# Fitting a minibinder to a Lysobacter DUF4189 protein

The target is a DUF4189 domain-containing protein from Lysobacter. Its binding site is a surface of beta strands, with hydrophobic side chains in the middle and loops around the rim.

Target sequence: MAQCPAGIPSAGNPQCIPPSAWPQNAPAGAAAPAGPTWKLTWGAIAIDLDSGDVGTAVGKASKRKAEREALNRCEASGAKGCRQVLFAYENQCAVIAWPSVVGVGAGVIAQSAATVEAASEIALKRCVGTSVGDSGGCRIVYSECSEPVLGPP

The starting design, a 67-residue minibinder: NYERHKEIYVQKKMQVKLLKLSSREENAREAFKDIYKVLQENVDKVEDKELKEKYKKLIAEVKKALQ

Structure prediction before any mutation:
């Protein structure tokens, strides 16, 4: 069941986008516009695991724009490996989960879902499952939502 | 050894950067406390002078974030 606050879209749940926000084709001379439309947006995360540089983007009109901005930000200090982790998401919340144990085969977990809470639950379970030994411990170290934005009719 | 301590530094630096970029703060304080603990447990074990100074700078940054 989709539960939406009135007038506030939830990232990653198309049932929370008001019908007036769905794409529309209006011929010239058509009736008055139905009102503002919601435009889905993209976010992205880029990480150079060797240099430790990171970059993110949110609220972008396309996957390509989100990835380019995240990469530009990650590369700003000269990093060359920012594609080692490159994760993009549309109309969702995204998180990064990270194990506390260093260098023991556990990777960075990027995960998206309709809410931060849902993405976090999945990411932490995956992170714990990849930890060496007795689970190590995992923390959410990034949370972001690429929410729809109101655009012109 | 040096490689191990550098790996710890790089990982924690990345985590600090990501936390500062995050628009959701629900778990941020807990994550910063964990980073602080790990850095503090290791800084006195770091033999390389330049790397130890990097640890000290990052510890100060995390401490400021926790205030």

The binder's first helix lies across target Val54, Trp98, Val141 and Tyr142. The loop that follows runs beside target Ser143, and the second helix reaches target Arg139. Every structure and binding outcome here comes from prediction, with nothing measured. Each candidate makes substitutions in the working design, the best binder so far, and is compared with it.

## The first helix and the loop beyond it

If we introduce Arg4Gln and Arg24Gln, should we expect the binder to improve?

Result: No, expect a steep decline. Arg4, early in the helix, hydrogen bonds to the backbone of target Val102, while Arg24, in the loop, rests against target Val116 and Ser143. With shorter, uncharged glutamines, the binder has no reliable predicted placement. Either substitution could be responsible.

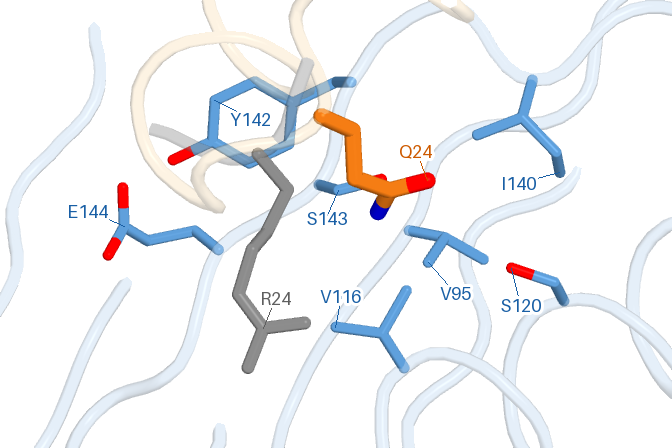
Arg24Gln overlaid on the working design's pose near target Val116 and Ser143, with the old side chain gray, the new one orange and target residues blue. Dashes in these pictures mark polar contacts in a single prediction; the text goes by what most predictions agree on, which may be fewer bonds.

Would Ser22Glu be a step backward for this binder?

Result: Yes, predicted binding worsens. Ser22 opens the loop, touching target Tyr142 and hydrogen bonding to the backbone of target Ser143. Glutamate only grazes them, and binder Leu19 and Ser23 lose their backbone bonds to the target. A longer side chain that cannot donate serine's hydrogen bond probably unsettles this close fit.

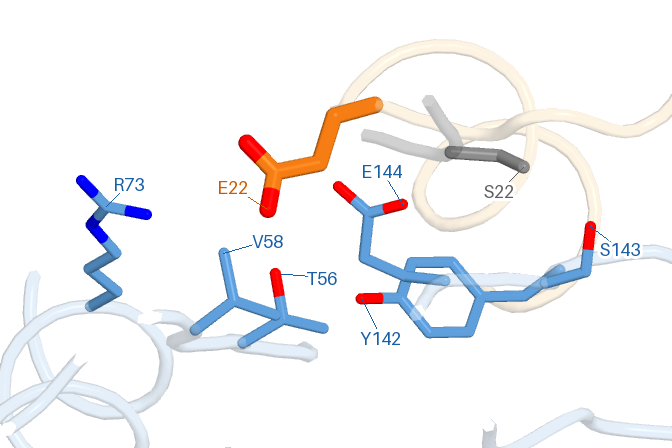
Ser22Glu beside target Tyr142, Ser143 and Glu144.

What is the binding outcome of Asn27Leu?

Result: Severely impaired binding is predicted. Asn27 only brushes target Ile140, yet the leucine variant cannot be placed with confidence. The contacts do not explain this; perhaps asparagine helps shape the binder's loop.

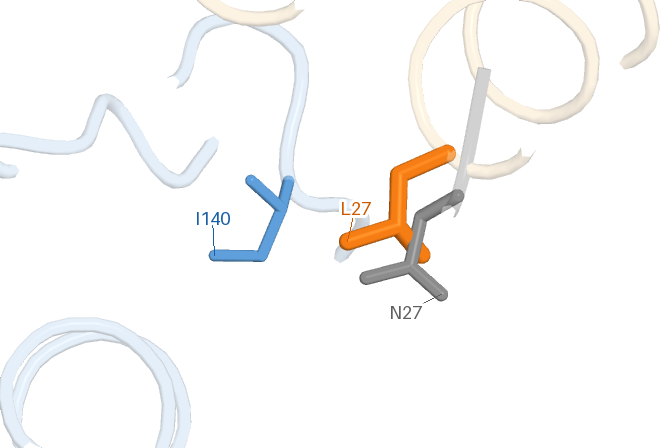
Asn27Leu overlaid on the working design's pose near target Ile140.

If we swap in Leu19Val, does the binder hold onto the target any differently?

Result: Yes, it is predicted to lose much of its hold. Leu19, late in the helix, meets target Val141 through both packing and a backbone hydrogen bond. Valine yields no convincing complex, possibly because its shorter, beta-branched side chain reaches less far and suits a helix poorly.

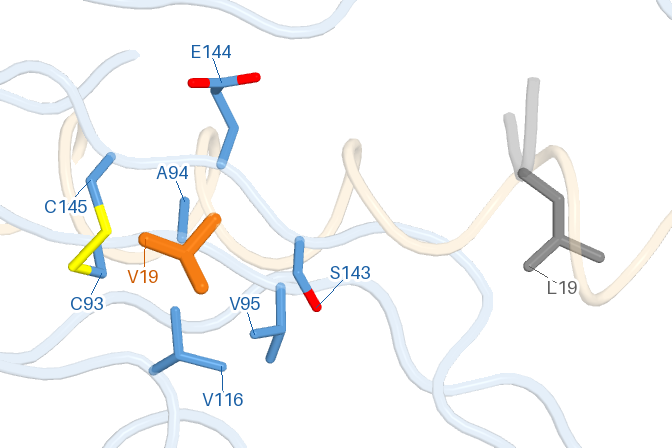
Leu19Val overlaid on the working design's pose, with target Val95, Val116 and Ser143.

Is binding diminished in the candidate with Leu19Tyr and Ser22Gln?

Result: Yes, predicted binding is greatly diminished. Tyr19 still touches target Val141, and Gln22 hydrogen bonds to the backbones of target Val141 and Ser143. However, the backbone-to-backbone bonds from binder positions 19 and 23 disappear. The larger side chains may hold the two main chains apart.

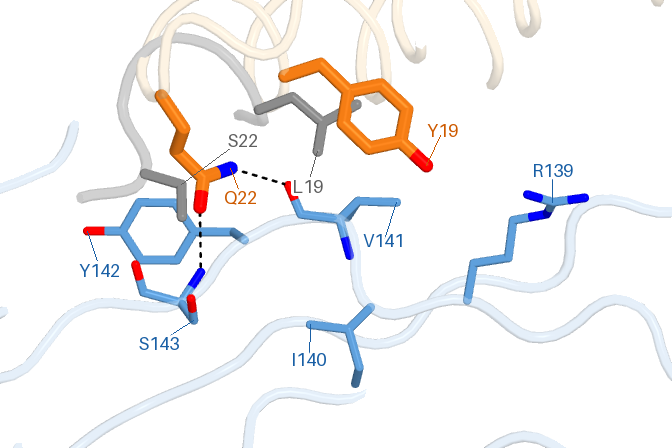
Leu19Tyr and Ser22Gln along target Val141, Tyr142 and Ser143.

## Around the rim of the site

Do Glu7Ala and Leu21Asp weaken the interaction with the target?

Result: No, the modelled interaction tightens. Position 7 stays at the fringe of target Val102. At the helix's end, Asp21 keeps leucine's contacts with target Thr56 and Tyr142 and adds a hydrogen bond to the threonine. Binder Lys13 also gains a bond to the backbone of target Ser51, while binder Lys17 loses its salt bridge to target Asp53. A polar partner for the threonine plausibly helps, though neither substitution is tested alone. Both enter the working design.

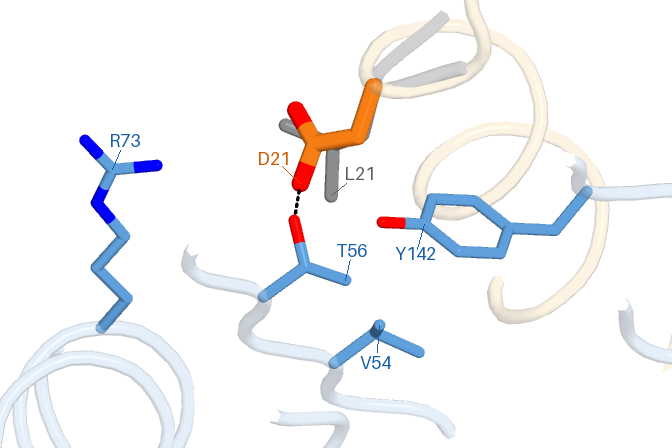
Leu21Asp among target Val54, Thr56, Arg73 and Tyr142.

Should we expect an improvement from Lys13Tyr with Leu19Asn?

Result: No, expect a large decline. In mid-helix, Lys13 bonds to target Ser51 and forms a salt bridge with target Asp53, while Leu19 covers target Val141. Tyrosine removes the charge and asparagine removes hydrophobic surface. Either loss might explain why no dependable binding arrangement emerges.

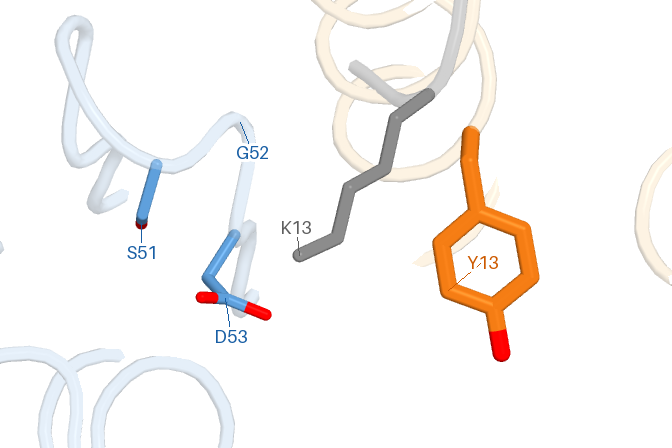
Lys13Tyr overlaid on the working design's pose near target Ser51, Gly52 and Asp53.

Would Ile8Lys with Val10Ala set this binder back?

Result: No, the prediction is more like standing still. Both helix positions loosen their contacts, position 8 with target Val102 and position 10 with target Asp50 and Ser51. Meanwhile, binder Arg24 gains a salt bridge to target Glu117, and binder Ala31 meets target Arg139. The rim contacts may be minor, or the gains may offset them. Neither substitution is kept.

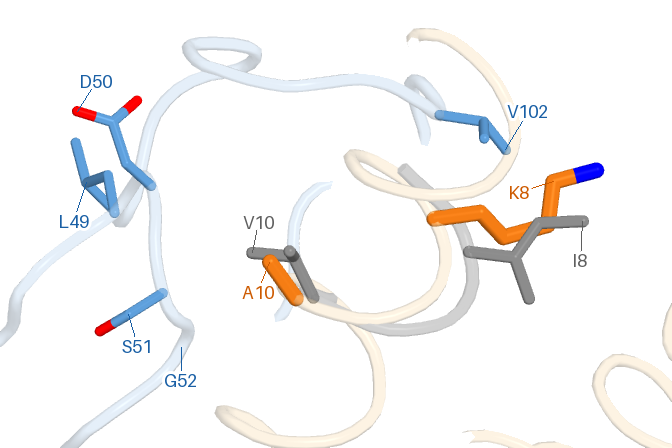
Ile8Lys and Val10Ala with target Asp50, Ser51 and Val102.

How does binding fare with Ser23Ala and Arg24Gln?

Result: Predicted binding is about unchanged. Ala23 trades a hydrogen bond to target Glu144 for simple packing but keeps the backbone bond to target Ser143, which needs no hydroxyl. Gln24 largely gives up arginine's contacts with target Val116 and Ser143. That tolerance points toward Arg4Gln as the trouble in the first candidate, although the surrounding sequence differs. The working design stays as it is.

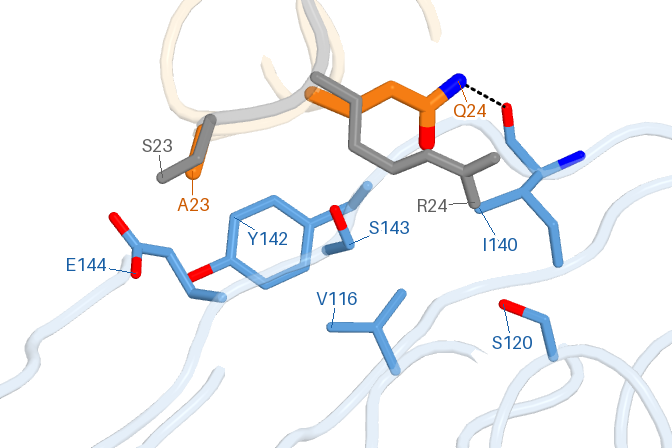
Ser23Ala and Arg24Gln near target Val116, Ser143 and Glu144.

With Lys13Arg and Asp21Asn swapped in, does the binder hold on any differently?

Result: Yes, its predicted hold is far weaker. Both substitutions look conservative, yet the binder's placement becomes uncertain. Arginine brings a bulkier charged group to where lysine meets target Ser51 and Asp53, and asparagine removes the charge beside target Thr56. At least one position seems to have exacting needs.

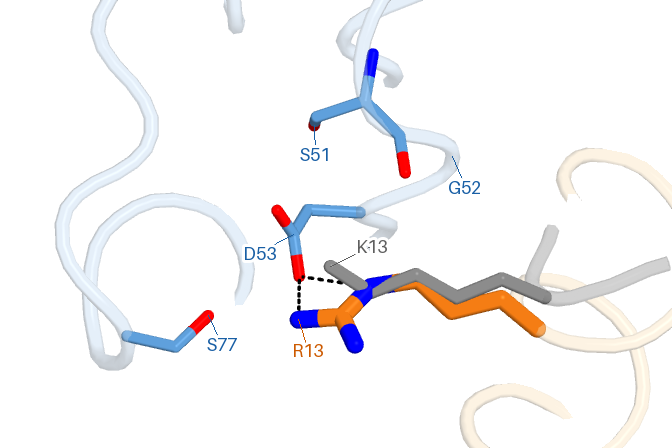
Lys13Arg beside target Ser51, Gly52 and Asp53.

## The hydrophobic center

Do Ile8Ser and Leu18Phe diminish binding?

Result: No, it is predicted to be essentially undiminished. Serine keeps isoleucine's contact with target Val102. Leu18, on the helix, nestles among target Ile47, Val54, Ile96, Trp98, Val141 and Tyr142. Phenylalanine loses target Trp98 but reaches target Ile45 and Thr56, so the patch appears to accept a larger hydrophobic group without rewarding it. Neither substitution is carried forward.

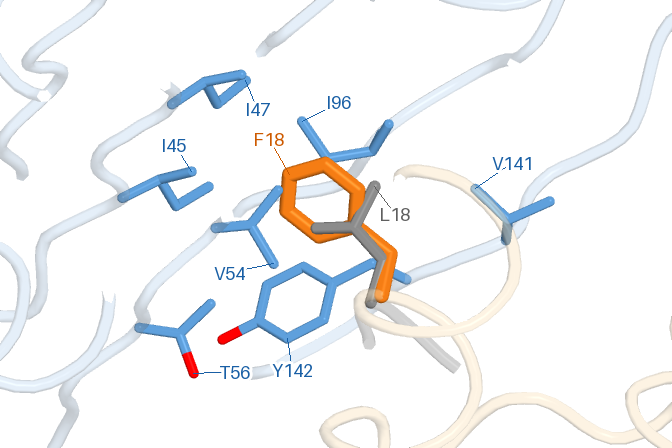
Leu18Phe among target Ile45, Ile47, Val54, Ile96, Val141 and Tyr142.

Does Leu18Lys with Ser23Arg weaken the interaction?

Result: Yes, it sharply weakens the modelled interaction, leaving no trustworthy complex. Lysine would bury a charge in the hydrophobic patch that leucine fills, which is usually costly. Arginine may also crowd the binder's loop where serine bonds to target Ser143 and Glu144.

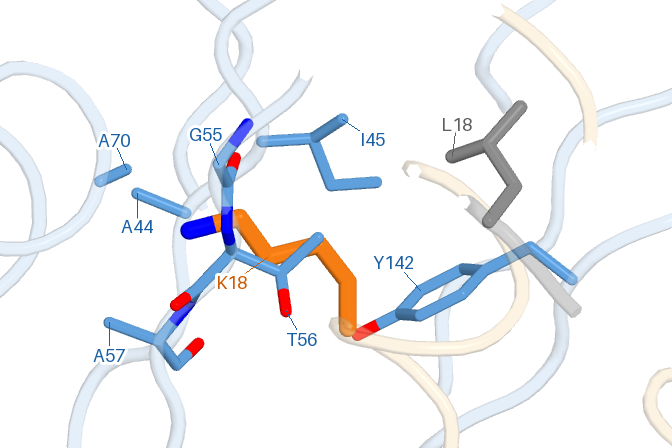
Leu18Lys overlaid on the working design's pose, with target Ile45, Thr56 and Tyr142.

If we introduce Leu18Tyr and Leu19Val, should the binder improve?

Result: No, expect a major decline. The two leucines cover the hydrophobic patch around target Val141, and their replacements give no clear binding position. Tyrosine's hydroxyl might be hard to bury, but Leu19Val alone does similar harm in the starting design, so tyrosine's share is unknown.

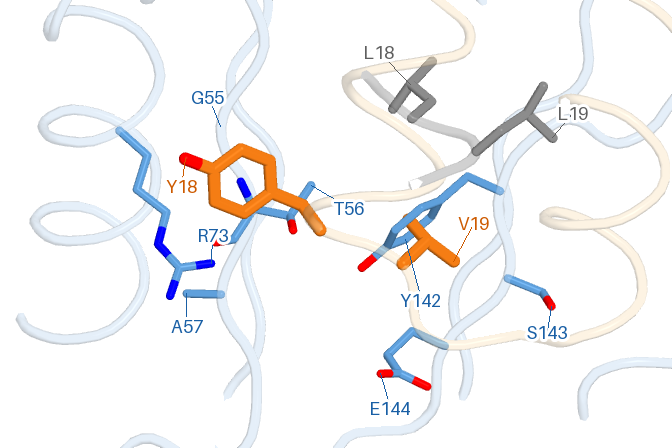
Leu18Tyr and Leu19Val overlaid on the working design's pose, with target Thr56, Tyr142 and Ser143.

## Target Trp98 and its surroundings

Would Gln15Glu be a step backward?

Result: No, it is a predicted step forward. Gln15, in mid-helix, only skims target Trp98, Pro99 and Val141. Glutamate settles against the tryptophan and valine and hydrogen bonds to the former, whose ring NH is a natural partner for a carboxylate. Binder Glu25 also gains a bond to target Ser143. This closer fit may explain the gain, and Glu15 joins the working design.

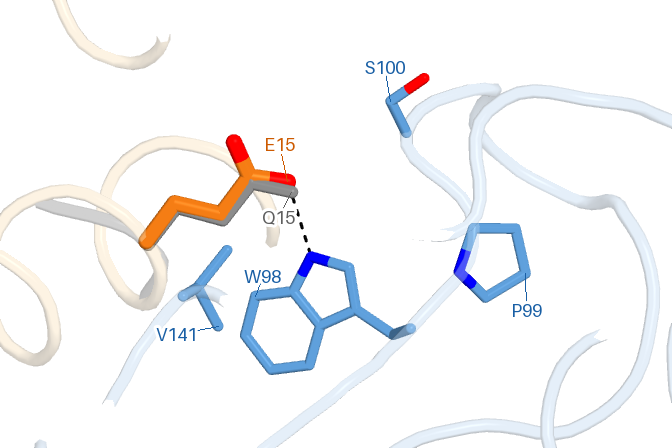
Gln15Glu beside target Trp98, Pro99 and Val141.

What happens to binding with Ile8Phe and Ser22Gln?

Result: Predicted binding is badly impaired, with no well-defined complex. Phenylalanine adds bulk where isoleucine meets target Val102, and glutamine lengthens the side chain tucked against target Tyr142 and Ser143. Every candidate that enlarges Ser22 fares worse, making it the likelier cause, though phenylalanine may contribute.

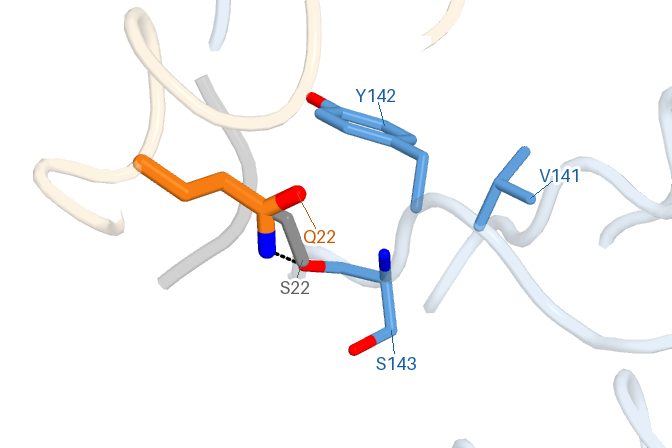
Ser22Gln overlaid on the working design's pose near target Val141, Tyr142 and Ser143.

Do Met14Ala and Gln40Glu weaken the interaction?

Result: No, the interaction is predicted to tighten. Met14 reaches from the first helix to target Ile47, Leu49, Gly52, Val54 and Trp98; alanine touches only the glycine and tryptophan. Position 40, on the second helix, has no steady target contact before or after, and binder Glu15 loses its hydrogen bond to target Trp98. The contacts do not account for the gain, though small, helix-favoring alanine may seat more easily. Both substitutions are kept.

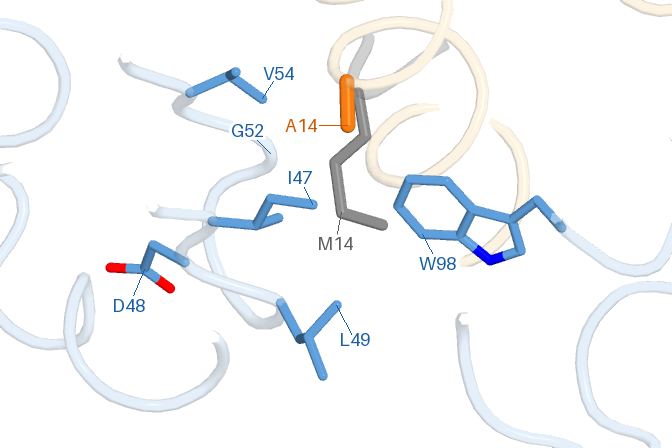
Met14Ala among target Ile47, Leu49, Gly52, Val54 and Trp98.

## The whole interface

The best design overall carries Glu7Ala, Met14Ala, Gln15Glu, Leu21Asp and Gln40Glu. It is predicted to bind far better than the start, with a confidently modelled interface.

Final sequence: NYERHKAIYVQKKAEVKLLKDSSREENAREAFKDIYKVLEENVDKVEDKELKEKYKKLIAEVKKALQ

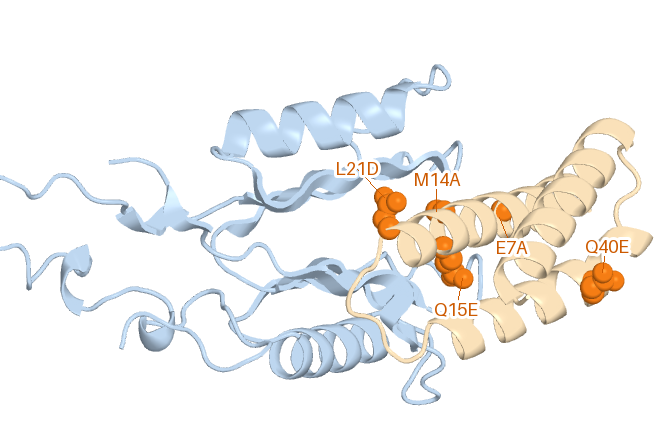
The final complex, with the target pale blue, the binder pale orange and side chains that differ from the start as orange spheres.

The predictions favor a hydrophobic center with well-matched polar residues around it. Binder position 18 suits leucine, or phenylalanine, against the patch around target Val54, Ile96 and Tyr142, and position 19 does best with leucine on target Val141. Beside target Trp98, glutamate is preferred at 15, and alanine suffices at 14, at least alongside Glu40.

At the rim, the favored arrangement has binder Lys13 by target Ser51 and Asp53, and binder Asp21 by target Thr56, although both are tested only in paired substitutions. In the binder's loop, a small serine at 22 and the backbone at 23 hold target Ser143. Positions 8, 10, 23 and 24 tolerate some side-chain changes.

The predictions argue against enlarging binder Ser22, replacing Leu19 or putting leucine at 27. More tentatively, they also caution against burying a charge at 18 or giving up the binder's Arg4.